Side-chain swaps in a minibinder against cobalamin adenosyltransferase

The target was cobalamin adenosyltransferase from Pseudomonadota.

Target sequence: MATLSLTDARARIDRAIAAAEALNVACSIAVVGPTGDLVSFVRQDTAMSGSAELAINKAFTAQIFNTRTDALATLAQPGAELFGIQHSHGGRIVVFGGGVPIRFEGETIGAIGVSGGSVAEDVAIAEAGAVQMLGRSRTG

Starting binder sequence: SLSIKEKIKLAIKEAKERWPGLNFDEDAWIQIMLSTHAVAKAKGDNADETTLKLARKFMKMLAQ

Structure prediction before any mutation:
Amino acid sequence: MATLSLTDARARIDRAIAAAEALNVACSIAVVGPTGDLVSFVRQDTAMSGSAELAINKAFTAQIFNTRTDALATLAQPGAELFGIQHSHGGRIVVFGGGVPIRFEGETIGAIGVSGGSVAEDVAIAEAGAVQMLGRSRTG
Amino acid sequence: SLSIKEKIKLAIKEAKERWPGLNFDEDAWIQIMLSTHAVAKAKGDNADETTLKLARKFMKMLAQ
Repeated sequence: MATLSLTDARARIDRAIAAAEALNVACSIAVVGPTGDLVSFVRQDTAMSGSAELAINKAFTAQIFNTRTDALATLAQPGAELFGIQHSHGGRIVVFGGGVPIRFEGETIGAIGVSGGSVAEDVAIAEAGAVQMLGRSRTG
Repeated sequence: SLSIKEKIKLAIKEAKERWPGLNFDEDAWIQIMLSTHAVAKAKGDNADETTLKLARKFMKMLAQ
């Protein structure tokens, strides 16, 4: 079963930080493992304190529902089939963008959540951390 | 003049020449860079420069 190591989670957070810096956004960034449990978290120096819990909950939501949190926004509108889902899990479910599953070979091995910028900025930063980058061959 | 996508592909080529062992999902990575470009453009930033600077930084981070 594929897992997400602390080393991998930290590398993903470093990429997300680089993207946030390129966009001039200060964010909180969280990575959760396959159970939705927190693996690693950072808050950039000027990120709003409200961003911390949102980043964690976006990562949790993306993992637990195996979907981007911006995709849930559409499904959670009044009249849509998942209206009210944000009240599940003690109110931890986030139904706006910034949470992205981390996938490896078709399996979700965790998720990343970002909060601190606009929703579009949070999404782009989360995507930068979520993409698989294996680096140089490491079998030596 | 080259499109941003073509410039990103050139950055990948240059990185692979400098670090021949780089291994990553190029198509997925290109899409992430285009997403960053779209966000930078919507903000009124110099989107090409923002995107290419980030792309090169990612390649260097991956090589280390």

All structures and outcomes reported here were computed rather than measured, and remain plausible but unverified predictions.

After Trp29Phe, Phe58Met and Met61Asn, the binder was predicted to hold the target about as tightly as the starting design, which remained the template for further swaps. Phe29 in binder helix 2 kept the tryptophan's contact with target Met133, and Met58 in helix 3 still lay against target Arg15 and Ala128. The shorter, polar Asn61 gave up the methionine's packing on target Asp14 and Arg15, with no evident net cost in this combination.

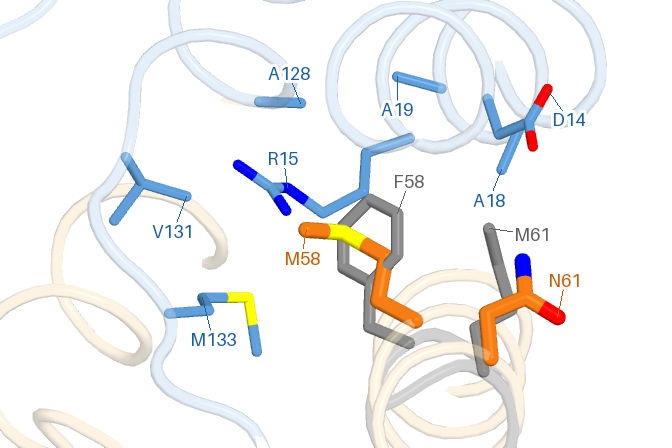
Phe58Met and Met61Asn near target Asp14, Arg15 and Ala128, with old side chains gray, new ones orange and target residues blue. Throughout, dashed lines are the polar contacts of just the one model drawn; the text follows the consensus of the predictions, so the two can differ.

With Leu62Met, the modelled hold on the target was unchanged, and the template was kept. In binder helix 3, either side chain rested against target Met133 and Gly135, consistent with an even exchange between nonpolar residues of similar size.

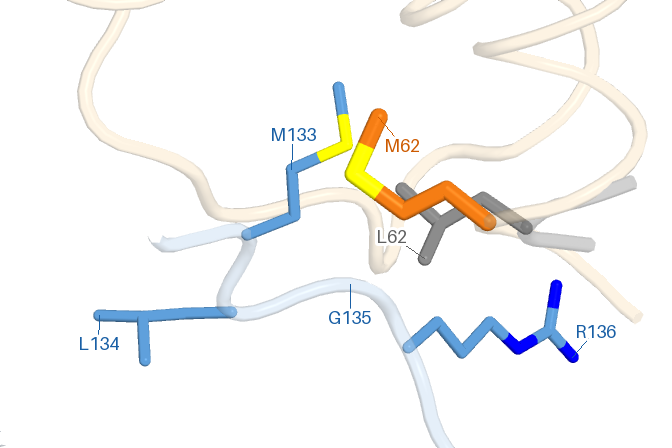
Leu62Met beside target Met133, Leu134, Gly135 and Arg136.

For the Asp45Met candidate, the interface was predicted to bind better. The aspartate, in a binder loop, had made no lasting contact with the target, whereas methionine reached target Leu23. A flexible nonpolar chain probably helped by covering a leucine that a short, charged one was ill suited to cover. This candidate became the template.

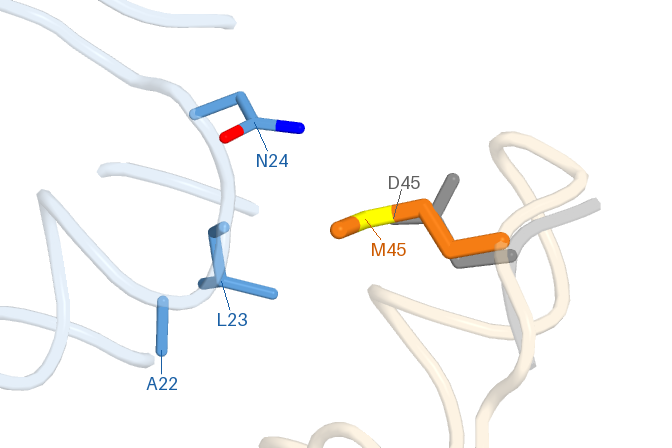
Asp45Met beside target Ala22, Leu23 and Asn24.

The modelled complex suggested that Phe58Met alone did not change binding relative to the template, and it was not retained. Methionine met target Arg15 and Ala128 just as phenylalanine had, so an aromatic ring appeared unnecessary at this helix 3 position.

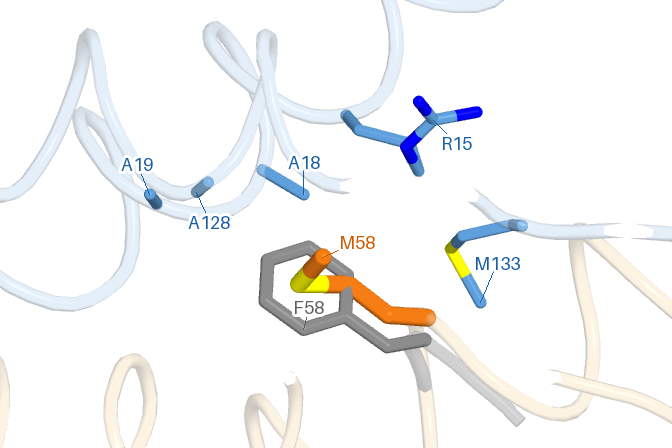
Phe58Met near target Arg15, Ala18, Ala19 and Ala128.

The next candidate combined Asp25Val, Lys43His and Met45Trp, and the prediction was greatly reduced binding. In the binder's loops, Val25 settled against target Gln132 and Leu134, which aspartate had only grazed, and Trp45 touched target Asn24 as well as Leu23. In helix 2, Lys43 had formed a salt bridge with target Glu121, packed against it and hydrogen-bonded to the backbone of target Leu23; His43 offered only a hydrogen bond to Glu121. The lost charge pairing or the bulk of tryptophan may have contributed, but no swap was isolated. None was carried forward.

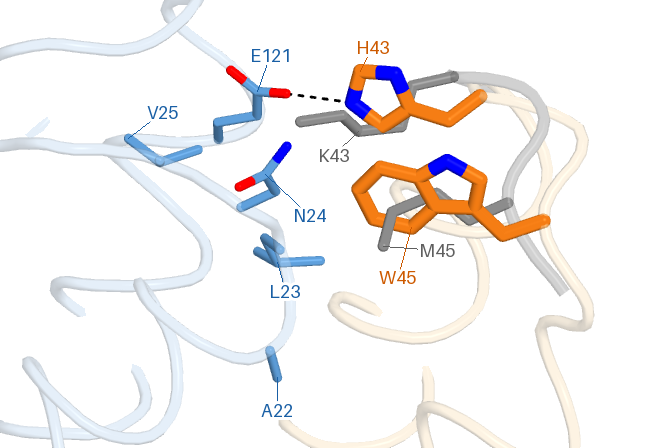
Lys43His and Met45Trp near target Leu23, Asn24 and Glu121.

Against the target, Leu54Lys made for a far worse predicted binder and was dropped. From binder helix 3, the leucine had covered Ala18, Ala19 and Ala22 on a target helix. The lysine candidate could not be placed reliably, so its contacts were unknown. A likely reason was that a patch of alanine methyl groups offers nothing to compensate for burying a charge.

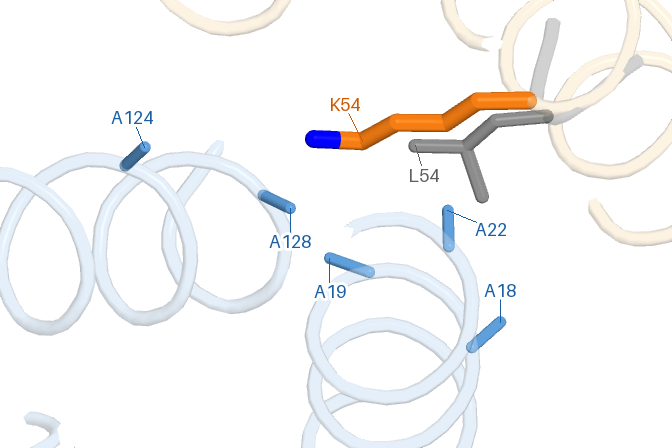
Leu54Lys with target Ala18, Ala19 and Ala22.

After Phe58Ile, the binder was expected to grip the target more tightly than the template did. Isoleucine kept the contact with target Arg15 but not Ala128. Elsewhere, binder Leu62 gained target Val131, binder Ile32 lost target Ala128 and Val131, and binder Ser35 lost its hydrogen bond to target Glu127. The smaller, branched side chain may have let the helices settle differently, although the contacts did not explain the gain. The swap entered the template.

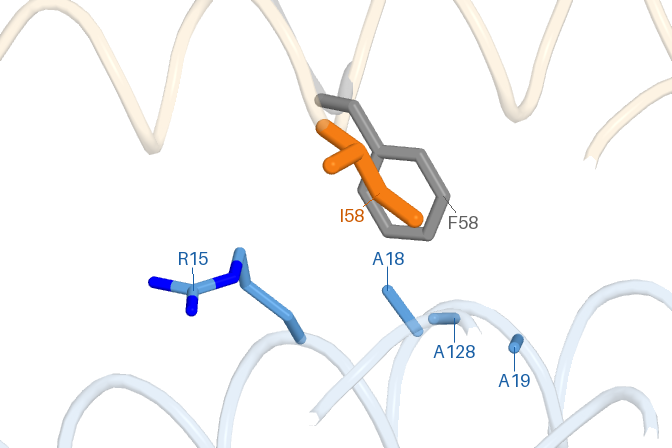
Phe58Ile near target Arg15, Ala18, Ala19 and Ala128.

With Val39Met, Ala40Tyr and Lys57Ile, the computed hold loosened sharply, and the template stood. In binder helix 2, Met39 kept target Ala120 and Glu121 but lost Leu23, while Tyr40 pressed on target Ala22 and Leu23, where alanine had only skimmed Leu23. In helix 3, Ile57 scarcely reached target Ala18, against which lysine had packed. Binder Met45, Thr50 and Leu54 also lost target Leu23, Ala22 and Ala18, respectively. The larger helix 2 residues may have wedged the surfaces apart, though the swaps were not separated.

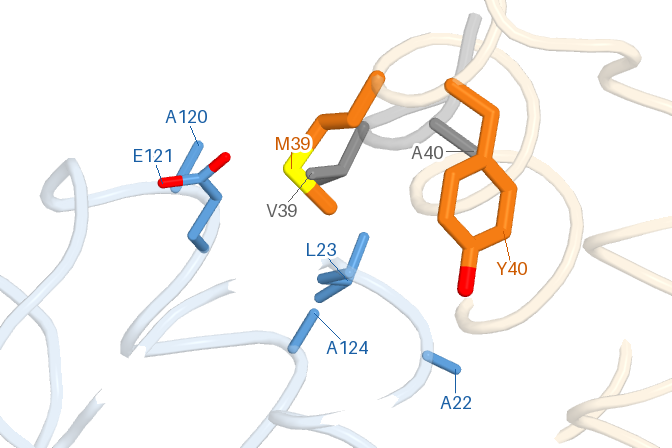
Val39Met and Ala40Tyr near target Ala22, Leu23, Ala120 and Glu121.

For the Val39Trp candidate, the interface was predicted to bind far worse, and the swap was discarded. The binder's valine had fitted among target Leu23, Ala120 and Glu121. No dependable arrangement of the complex emerged with tryptophan, whose rigid ring system was probably too large for this space between target helices.

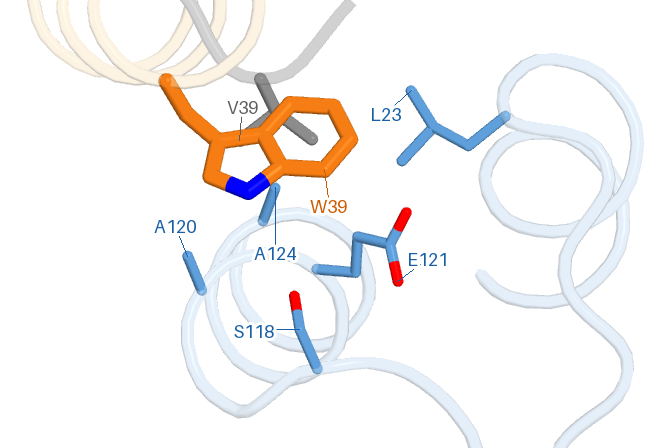
Val39Trp with target Leu23, Ala120, Glu121 and Ala124.

The model indicated that Val39Lys greatly loosened binding compared with the template. Lysine retained target Ala120 but lost Leu23 and Glu121, and formed no salt bridge with that glutamate. New contacts from binder Thr36 to target Leu23 and from binder Met45 to target Asn24 did not compensate. The site appeared to prefer a compact nonpolar residue, and valine stayed.

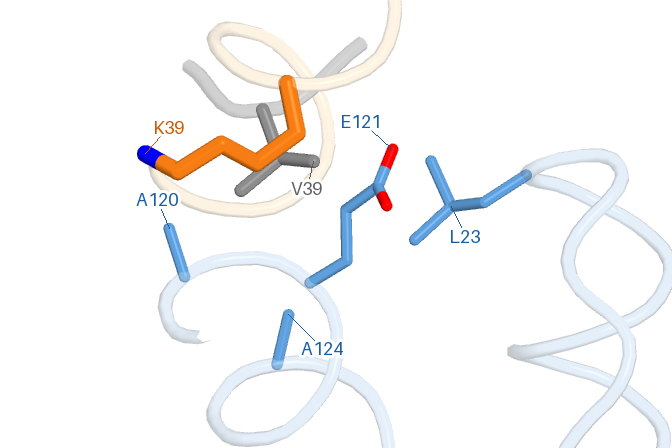
Val39Lys near target Leu23, Ala120, Glu121 and Ala124.

Trp29Met, Ile32Ala and Leu62Met were examined together, and the prediction was enhanced binding. Each position kept its target partners: Val131 for Met29, Glu127 for Ala32, and Arg15, Val131 and Met133 for Met62. The gains lay elsewhere, as binder Phe24 met target Val131, binder Ser35 met target Ala124, and binder Asp25 formed a backbone-to-backbone hydrogen bond with target Gln132. Binder Asn23 lost a hydrogen bond to the backbone of target Leu134. Smaller side chains on helix 2 may have allowed a closer approach, especially as Leu62Met had been neutral on an earlier template, but no single swap could be credited. All three were carried forward.

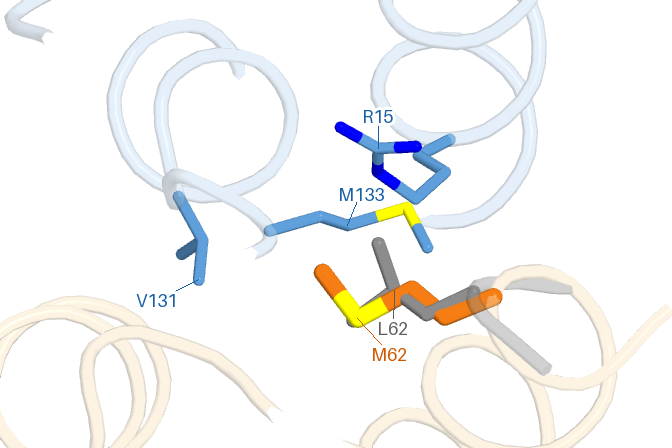
Leu62Met beside target Arg15, Val131 and Met133.

Against the target, Asp25Leu made for an essentially unchanged binder in the model and was not adopted. This binder loop position kept its main-chain hydrogen bond with target Gln132, an interaction that needs no particular side chain. Leucine added packing on Gln132, and binder Phe24 and Ala28 gained target Met133 and Val131, respectively, without evident benefit.

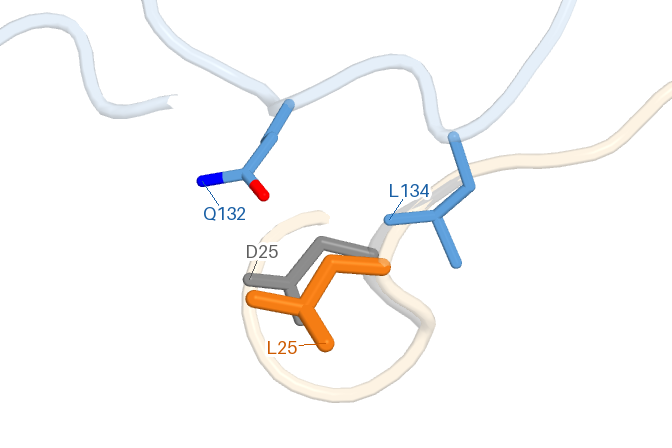
Asp25Leu beside target Gln132 and Leu134.

After Lys43Gly, the binder was predicted to hold on about as tightly as the template, which was retained. Glycine gave up the salt bridge and packing with target Glu121 and the hydrogen bond to the backbone of target Leu23, and binder Thr36 also lost Leu23. The contacts did not explain this tolerance, although exposed charge pairs often contribute little because water competes for them. The result cast doubt on loss of the lysine as the sole cause of the earlier decline with Asp25Val, Lys43His and Met45Trp.

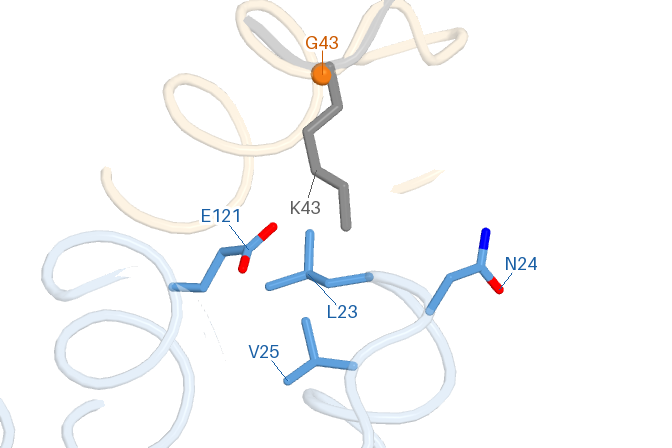
Lys43Gly near target Leu23, Asn24, Val25 and Glu121.

With Asn23Asp, Gln31Glu and Thr36Ile, the predicted hold stayed about the same, and the template did not change. In the binder loop, Asp23 kept the backbone pairing and packing with target Leu134 but lost the hydrogen bond to the backbone of target Gly135. In helix 2, Glu31 only brushed target Glu127, as glutamine had, while Ile36 added target Ala124 to the existing Leu23 contact. These effects were either small or offset one another.

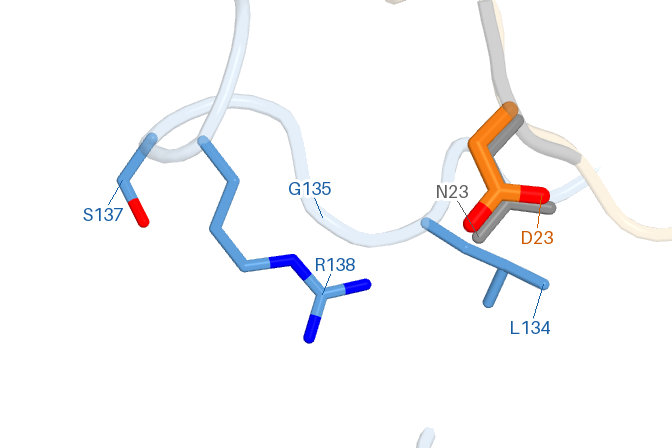
Asn23Asp near target Leu134, Gly135, Ser137 and Arg138.

For the candidate carrying Met29Phe, Gln31Glu and Thr36Ile, the modelled interface bound no differently, and the swaps were set aside. Binder Phe29 took over methionine's contact with target Val131, Glu31 remained at the fringe of target Glu127, and Ile36 again touched target Leu23 and Ala124. Binder Phe24 and Met62 both lost target Val131, suggesting that the new ring displaced its neighbours there.

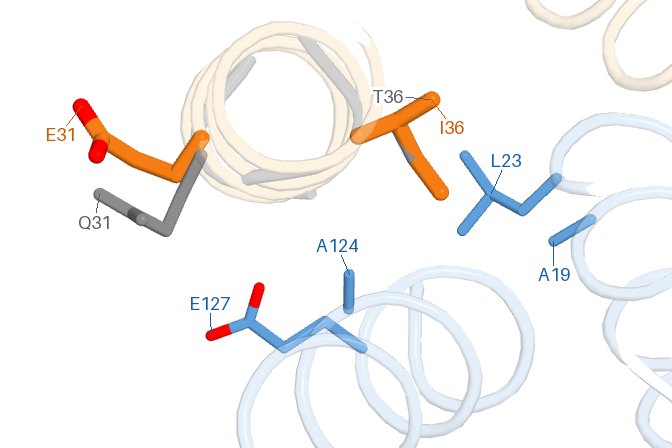
Thr36Ile and Gln31Glu near target Leu23, Ala124 and Glu127.

The modelled complex suggested that Asn23Asp, Met29Phe and Ile58Met left binding at the level of the template, which was kept. Binder Asp23 again held target Leu134 without the bond to Gly135, and Phe29 again contacted target Val131 while binder Phe24 and Met62 lost it. Binder Met58 reached target Ala128 in addition to Arg15, and binder Lys57 gained a salt bridge with target Glu21. Contacts were thus redistributed with no apparent net gain.

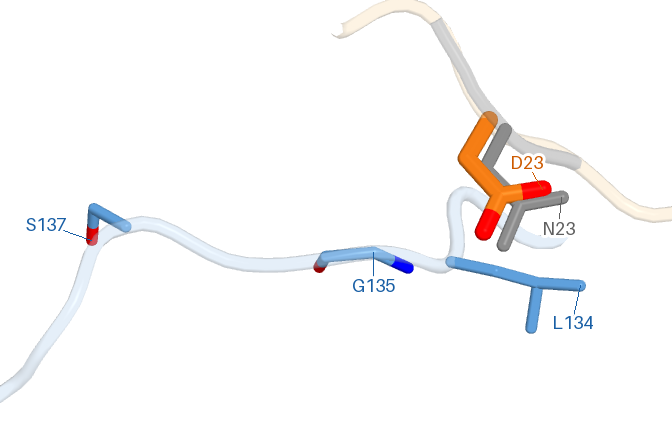
Asn23Asp beside target Leu134, Gly135 and Ser137.

When Met45Tyr was examined, the prediction was no appreciable effect on binding. Tyrosine preserved the binder loop's packing on target Leu23 and added hydrogen bonds to that residue's backbone and to target Asn24. Binder Lys57 gained the salt bridge with target Glu21, while binder Thr36 lost target Leu23. Covering the leucine seemed to matter more than adding polar bonds around it, and methionine was retained.

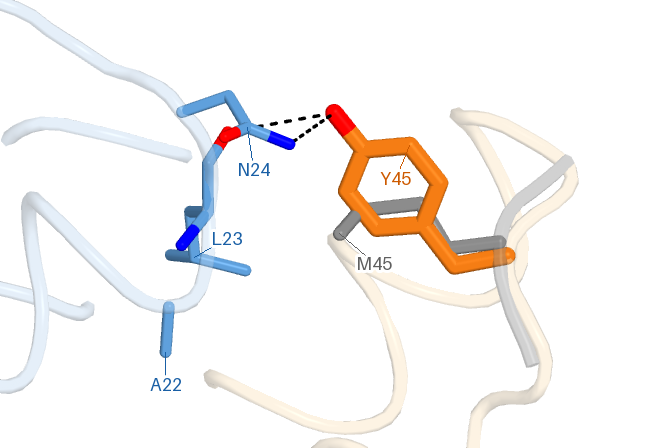
Met45Tyr beside target Ala22, Leu23 and Asn24.

The best design of the series carried Trp29Met, Ile32Ala, Asp45Met, Phe58Ile and Leu62Met. It was predicted to bind far better than the starting design, and its interface was modelled with confidence.

Final binder sequence: SLSIKEKIKLAIKEAKERWPGLNFDEDAMIQAMLSTHAVAKAKGMNADETTLKLARKIMKMMAQ

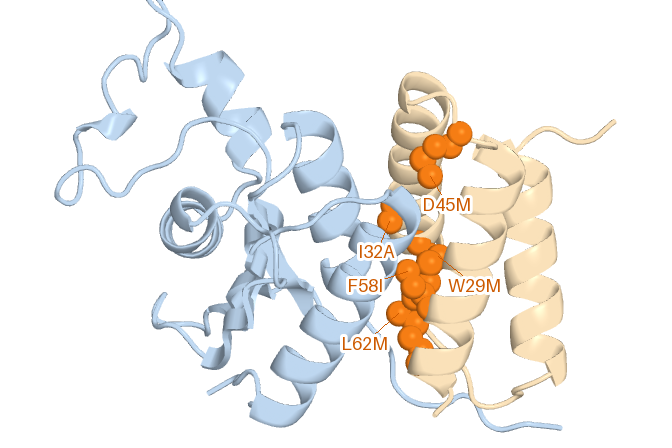
The whole final complex, with the target pale blue, the binder pale orange and the side chains that differ from the start as orange spheres.

Overall, the predictions favored a binder that laid closely fitting nonpolar side chains against the target's helices. The clearest cases were binder Val39, compact enough to sit among target Leu23, Ala120 and Glu121, and binder Leu54, spanning target Ala18, Ala19 and Ala22. Binder position 45 favored a residue able to cover target Leu23, with methionine and tyrosine serving about equally, and position 58 favored isoleucine over phenylalanine beside target Arg15. Binder Met29, Ala32 and Met62 were favored as a set near target Glu127, Val131 and Met133, in a complex where binder Asn23 and Asp25 paired their backbones with target Leu134 and Gln132.

The predictions argued against lysine at binder position 39 or 54 and tryptophan at 39, and against combining Val39Met, Ala40Tyr and Lys57Ile or Asp25Val, Lys43His and Met45Trp. Extra hydrogen bonds from binder position 45 brought no net advantage, and the salt bridge from position 43 appeared dispensable. Predicted binding seemed to depend more on the size and fit of nonpolar side chains than on accumulating contacts.